The target was UPF0248 protein Arcpr_0226, from Archaeoglobi.

Target sequence: MKIKEILDKFKWHPNYDISKVTVVYIDRPKGFSEIRGDEIEKAGYKFLYLKSGLMIPVHRVVEIRYDKEVVWRKGDVEKQV

Starting nanobody, numbered sequentially along the chain: EVQLVESGGGLVQAGGSLGLSCSASGLVFILYNMGWYRQAPGKQREFVARITDGDRINYADTVKGRFTISRDNAKNTVYLQMNSLKPEDTAVYYCSSRLGTREPYWGQGTLVTVSS

Predicted starting complex, target first:
Amino acid sequence: MKIKEILDKFKWHPNYDISKVTVVYIDRPKGFSEIRGDEIEKAGYKFLYLKSGLMIPVHRVVEIRYDKEVVWRKGDVEKQV
Amino acid sequence: EVQLVESGGGLVQAGGSLGLSCSASGLVFILYNMGWYRQAPGKQREFVARITDGDRINYADTVKGRFTISRDNAKNTVYLQMNSLKPEDTAVYYCSSRLGTREPYWGQGTLVTVSS
């Protein structure tokens, strides 16, 4: 599932709270930075557009969590059985 | 902790119907692909039905037209309606949940016995 589709499900689904989403991305000065789902104005296929005006390239995203569950991680490989 | 709990198994006569359900907890259900597999004695576990997080549905050829999978995202539950049951449908039925390409979670199974 693409990152945009995941974030849009949390944004629009009545049983989920976008403010419980954490997005972890590569940030050059610090290595990694976190943003909350409610800081995102719009999720695109190539960029996340923040309410601050910042644009984060989707390819820099390394992890998405909902509450404590990691729901997406860059480079995940399915292991059989 | 993720738990999948199947229910609704039992004994039914050939030609009859039976509904299975699987209740999921400890996961963000709307993102998971849900499925049903079955294993008859002495056989390998086989695919029965799958419903994706986007509601795309697939069936094994042996059950098409007789079985219907559905999901209720508000109840964190997936269902399998089994109609026109045959003795060869006798098996332990397992619920599965999978997030993307990750290893699936499995339930403990529920026994379905179809008598002739």

Nothing was measured in the laboratory: all structures and effects on binding are a model's predictions.

The first variant changed the binder's V to M at position 28, in CDR1, and T to E at position 101, in CDR3. V28 nestled among target F10, Y16, Y66, E69 and V71, with a backbone hydrogen bond to E69, while T101 lay against target E78 and hydrogen-bonded to its backbone. Applied to the template (the best design so far, here the starting one), the pair was predicted to strongly disfavor binding. No reliable binding pose emerged. Methionine may have been too long for the valine's niche, but the two effects could not be separated.

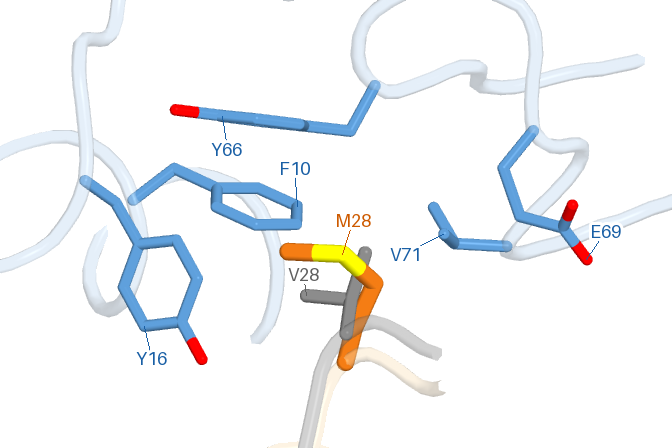
V to M at binder position 28 beside target F10, Y16, Y66, E69 and V71, with the old side chain gray, the new one orange and target residues blue. Only one of the repeated predictions is pictured each time, with dashes for its possible hydrogen bonds; the discussion ignores those that don't recur across predictions.

Next came L to V at position 31, in CDR1, and G to F at position 100, in CDR3. L31 touched target M1, F10 and V71, whereas G100 had no lasting contact. Modelled binding moved sharply upward, and this variant became the template. V31 kept M1 and V71 but lost F10, and F100 reached target M1, W72, D76, V77 and E78. Binder I30 and D53 also settled against target K9, and binder T101 shifted from E78 to V77. The ring probably buried surface that glycine had left unused, although this pairing alone could not assign credit.

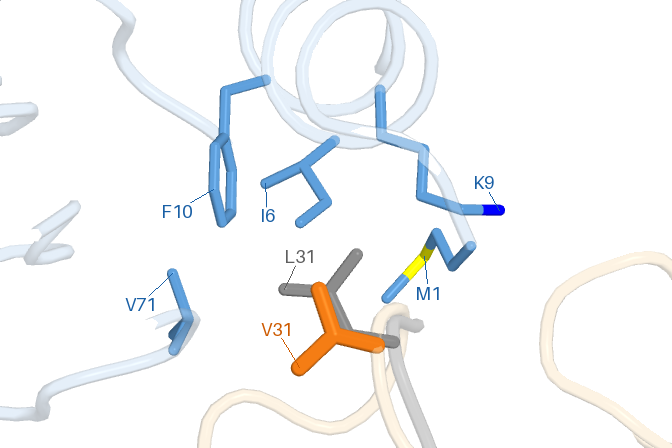
L to V at binder position 31, with target M1, I6, K9, F10 and V71.

I to E at position 30 replaced a CDR1 residue that rested against target K9, F10, H13 and Y16. The predicted outcome was a greatly destabilized complex. The model could not place the binder with confidence. Despite the nearby lysine, this patch is largely aromatic, and a carboxylate would probably pay heavily for shedding its water there.

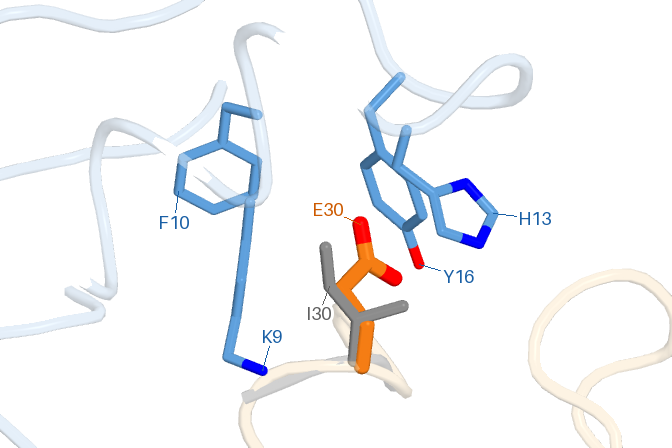
I to E at binder position 30, overlaid on the earlier design's pose, with target K9, F10, H13 and Y16.

Another variant combined G to D at position 54, in CDR2, with T to D at position 101. G54 only grazed target K9, and T101 leaned on target V77, their backbones hydrogen-bonded. Bearing these substitutions, the binder was predicted to bind more strongly, and it became the template. D54 still only grazed K9. D101 kept the V77 interactions and added contact with target K79, though it also sat near the like charge of target D76. Elsewhere, binder Y37 met target V81, and binder R50 touched and hydrogen-bonded to target Q80. Closer engagement of the target's C-terminal tail may explain the gain, but neither substitution was tested alone.

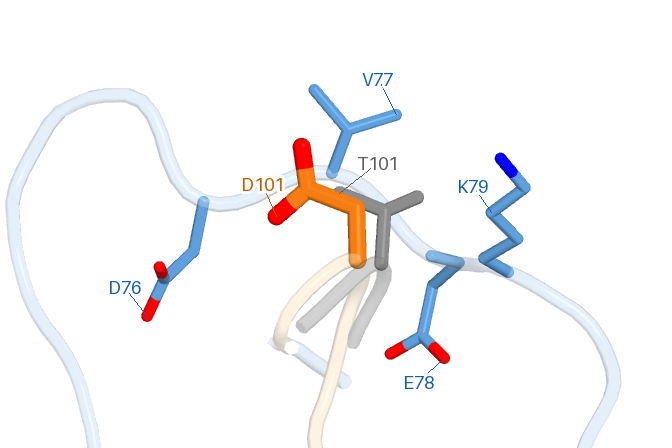
T to D at binder position 101, with target D76, V77, E78 and K79.

D to Y at position 101 then removed the aspartate lying against target V77 and K79, near D76. Applied to the template, it was predicted to disfavor binding. Y101 retained the V77 contact and backbone hydrogen bond but lost K79. Like-charge encounters disappeared, both here and between binder R98 and target K79, yet this did not compensate. A compact residue that touches K79 seemed to suit the site better than a ring.

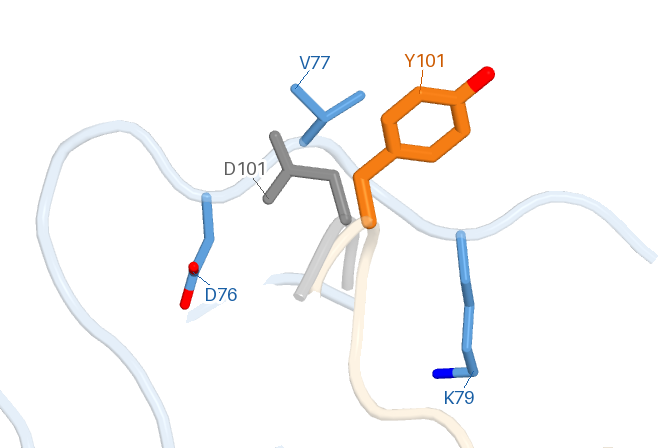
D to Y at binder position 101, with target D76, V77 and K79.

S to T at position 96 altered a CDR3 residue that just brushed target V81. Per the model, binding moved upward, and the substitution was carried forward. T96 made firmer contact with V81. Threonine keeps the hydroxyl and adds a methyl group, which plausibly filled a small gap beside the nonpolar valine.

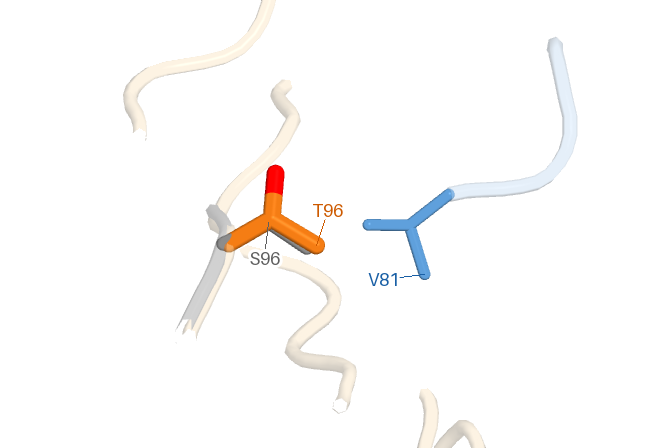
S to T at binder position 96, with target V81.

R to D at position 50, in CDR2, was paired with S to Y at position 97, in CDR3. R50 lay along target Q80 and V81, hydrogen-bonding to Q80 and the V81 backbone, while S97 had only glancing contact with V81. The computed result was a much less stable complex. No dependable pose was found. Aspartate lacks arginine's reach and hydrogen-bond donors, which could have released the tail, although the tyrosine may have contributed.

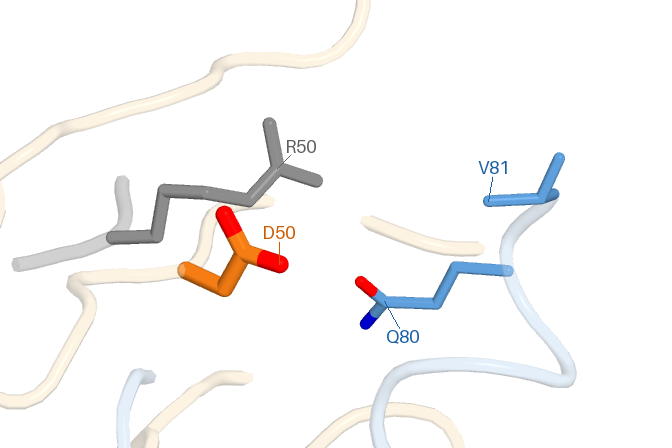
R to D at binder position 50, with target Q80 and V81.

N to F at position 33 changed a CDR1 residue that touched target V81. With this substitution, the binder was expected to bind less strongly. F33 still touched V81, and binder F100 gained a backbone hydrogen bond with target K79. These contacts do not explain the decline, though the ring evidently found no new partner.

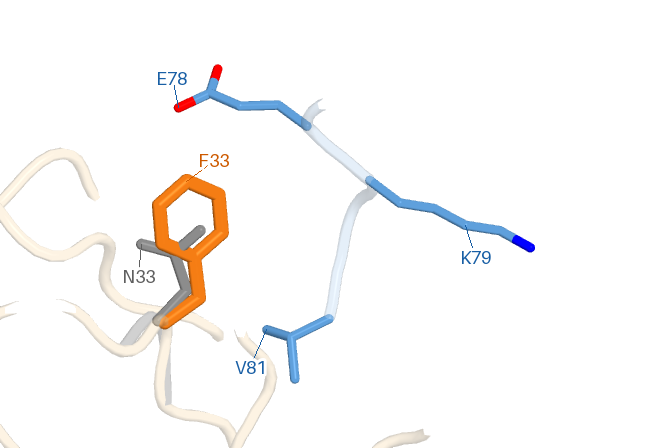
N to F at binder position 33, with target E78, K79 and V81.

F to G at position 100 restored the starting residue, removing the ring that touched target M1, W72, D76, V77 and E78. Applied to the template, the reversion was predicted to strongly disfavor binding. G100 lost those contacts and made only a backbone hydrogen bond with target K79. Binder N33 gained a hydrogen bond to target E78, while binder D53 came near that residue's like charge. This single substitution isolated the phenylalanine's contribution and suggested that its packing was a major support of the interface.

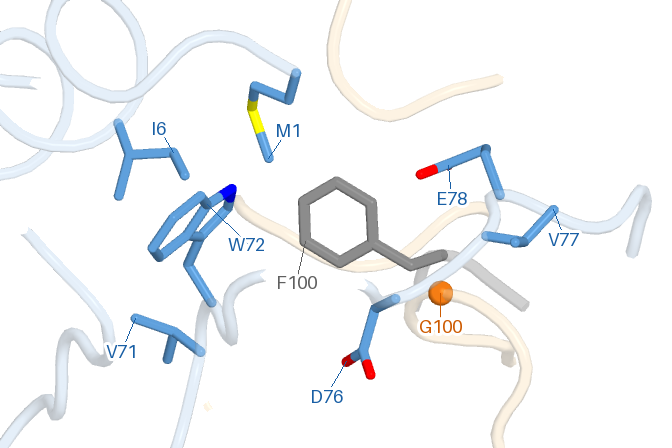
F to G at binder position 100, with target M1, I6, V71, W72, D76, V77 and E78.

The next variant carried V to N at position 31 and N to W at position 33. V31 sat against target M1 and V71, and N33 against target V81. Modelled binding moved steeply downward from the template's. N31 merely skimmed target M1, K9, F10 and V71, and binder D53 lost its packing against K9. W33 spread over target E78, Q80 and V81. A polar amide probably suited the greasy M1 and V71 surface poorly, but the tryptophan could share responsibility, since phenylalanine at 33 had also been unfavorable.

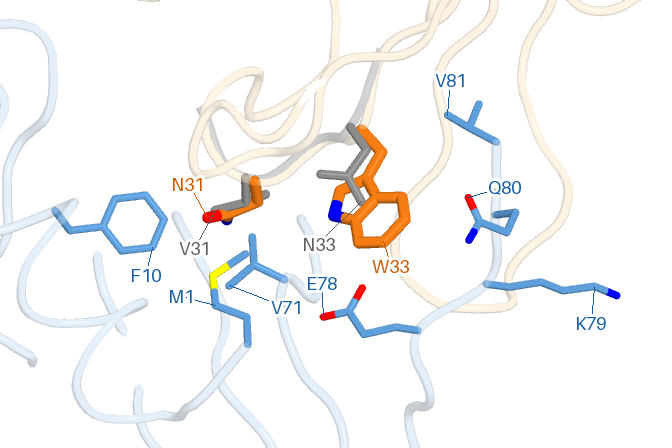
N to W at binder position 33 and V to N at position 31, with target M1, F10, V71 and E78 through V81.

V to G at position 28 removed the side chain seated among target F10, Y16, Y66, E69 and V71. The substitution was predicted to destabilize the complex severely. The binder no longer had a well-defined placement. Glycine could in principle keep the backbone hydrogen bond to E69, so the likelier causes were an emptied hydrophobic niche and a more flexible loop.

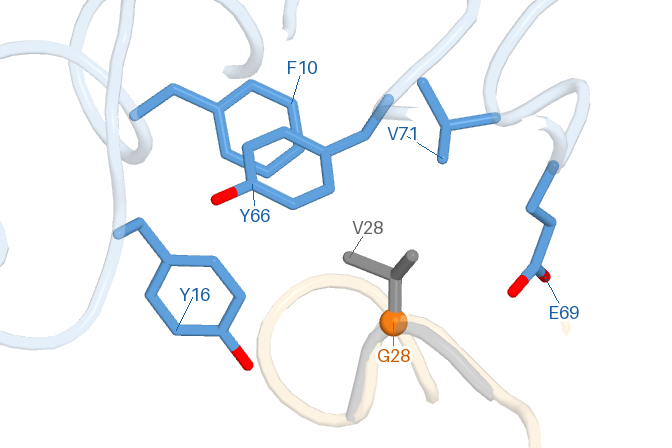
V to G at binder position 28, overlaid on the earlier design's pose, with target F10, Y16, Y66, E69 and V71.

F to G at position 100 was then combined with R to W at position 102, also in CDR3. F100 spanned target M1, W72 and D76 through E78. R102 formed a salt bridge with target D76, hydrogen-bonded to the backbone of target V70 and lay against the similarly charged target R73. Bearing both substitutions, the binder was predicted to bind far less strongly. Its pose became uncertain. Glycine at 100 had been very costly alone, so the effect of losing the salt bridge remained unresolved.

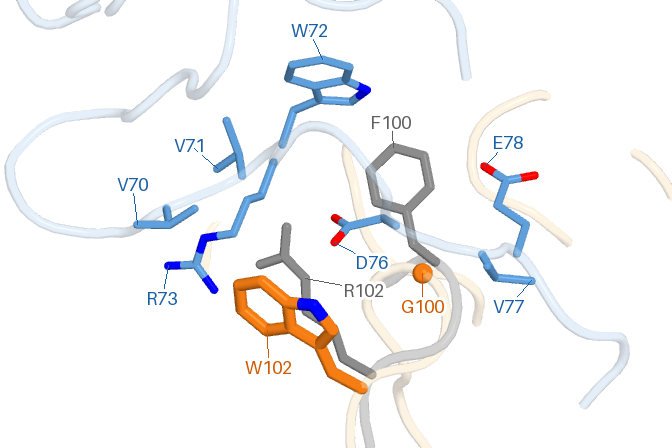
R to W at binder position 102 and F to G at position 100, with target V70 through R73 and D76 through E78.

F to S at position 100 came with D to S at position 101. Besides the ring's contacts with target M1, W72 and D76 through E78, this involved those of D101 with target V77 and K79. Applied to the template, the pair was computed to disfavor binding heavily. S101 preserved the V77 and K79 interactions, but S100 kept only D76 and added a backbone hydrogen bond with K79. Binder N33 gained a hydrogen bond to target E78, and binder I30 lost target H13. The resemblance to the glycine variant pointed to the missing ring as the likely main cause.

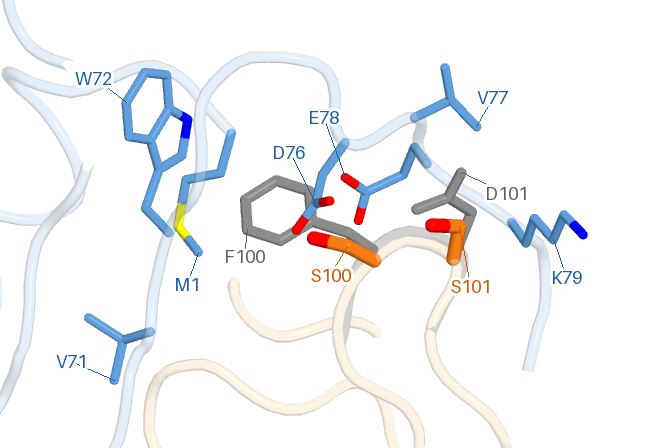
F to S at binder position 100 and D to S at position 101, with target M1, V71, W72 and D76 through K79.

S to F at position 97 enlarged a residue at the fringe of target V81. Per the model, binding moved neither up nor down appreciably, and the template was retained. F97 likewise only brushed V81, so the added bulk apparently found little to engage. This tolerance hinted that the earlier loss with tyrosine here owed more to the accompanying substitution at position 50.

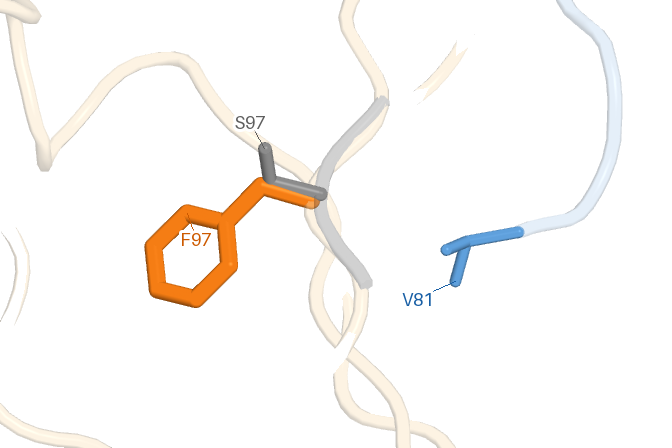
S to F at binder position 97, with target V81.

D to P at position 54 was joined with F to M at position 100. D54 had no persistent target contact in this template, while F100 touched target M1, W72 and D76 through E78. The predicted outcome was a strongly destabilized complex. P54 also stayed clear of the target. M100 held D76 through E78 and gained the backbone hydrogen bond with target K79, but missed M1 and W72. Binder V31 lost target M1 and binder D53 lost target K9, although binder R56 gained a salt bridge with E78. A flexible hydrophobic chain may be a poor replacement for a flat ring, or proline may have distorted CDR2.

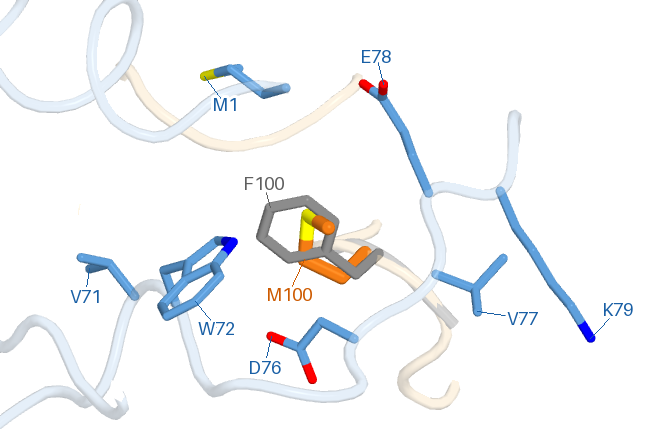
F to M at binder position 100, with target M1, V71, W72 and D76 through K79.

M to R at position 34, in CDR1, accompanied R to S at position 50. M34 made only marginal contact with target V81, whereas R50 held target Q80 and V81 through packing and hydrogen bonds. With these substitutions, the binder was expected to bind much less strongly. The model did not settle on a credible pose. Serine probably could not reach the tail, and position 34 usually faces a nanobody's core, where arginine could disturb the fold.

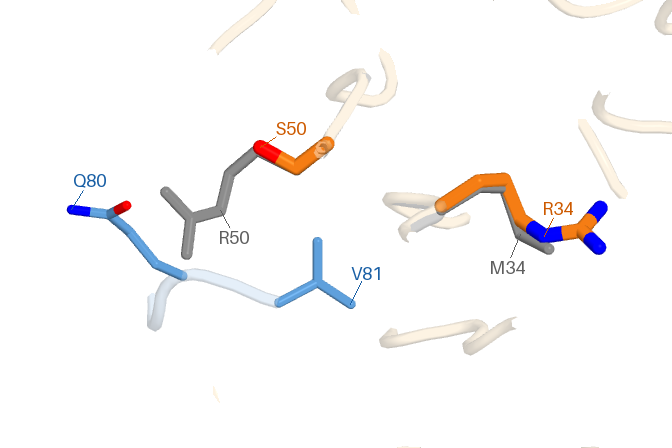
R to S at binder position 50 and M to R at position 34, with target Q80 and V81.

The best design overall was the template established by S to T at position 96. It also carried L to V at 31, G to D at 54, G to F at 100 and T to D at 101. Its interface was modelled with confidence, and its predicted binding was far better than the starting design's.

Final sequence: EVQLVESGGGLVQAGGSLGLSCSASGLVFIVYNMGWYRQAPGKQREFVARITDDDRINYADTVKGRFTISRDNAKNTVYLQMNSLKPEDTAVYYCTSRLFDREPYWGQGTLVTVSS

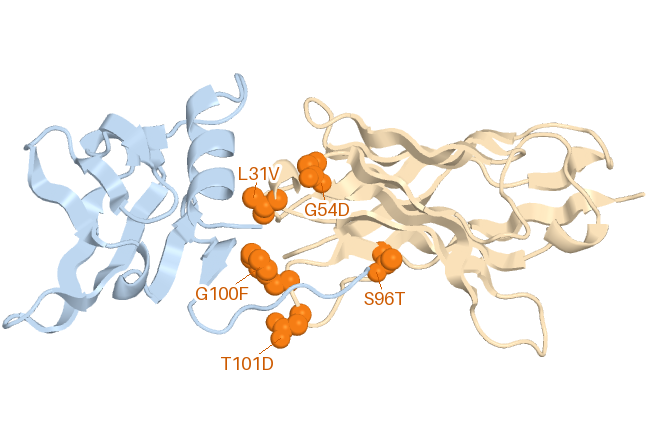
The whole final complex, with the target pale blue, the binder pale orange and side chains that differ from the start as orange spheres.

For this target, the predictions favored compact hydrophobic residues in CDR1: binder V28 among target F10, Y16, Y66 and V71, and binder I30 against target K9, F10, H13 and Y16. Binder V31 covered target M1 and V71, though its advantage over leucine was never isolated. In CDR3, they favored an aromatic ring at 100 reaching target M1 and W72, aspartate over tyrosine at 101, and threonine over serine at 96, against target V81. Binder R50 on target Q80 and V81, and binder R102 on target D76, appeared worth keeping, although both were replaced only alongside other substitutions. Positions 54 and 97 offered little direct contact.

The predictions argued against glycine at binder position 28, an acid at 30, large rings at 33 or 101, and loss of the ring at 100. New hydrogen bonds or salt bridges elsewhere did not make up for lost hydrophobic packing in these models.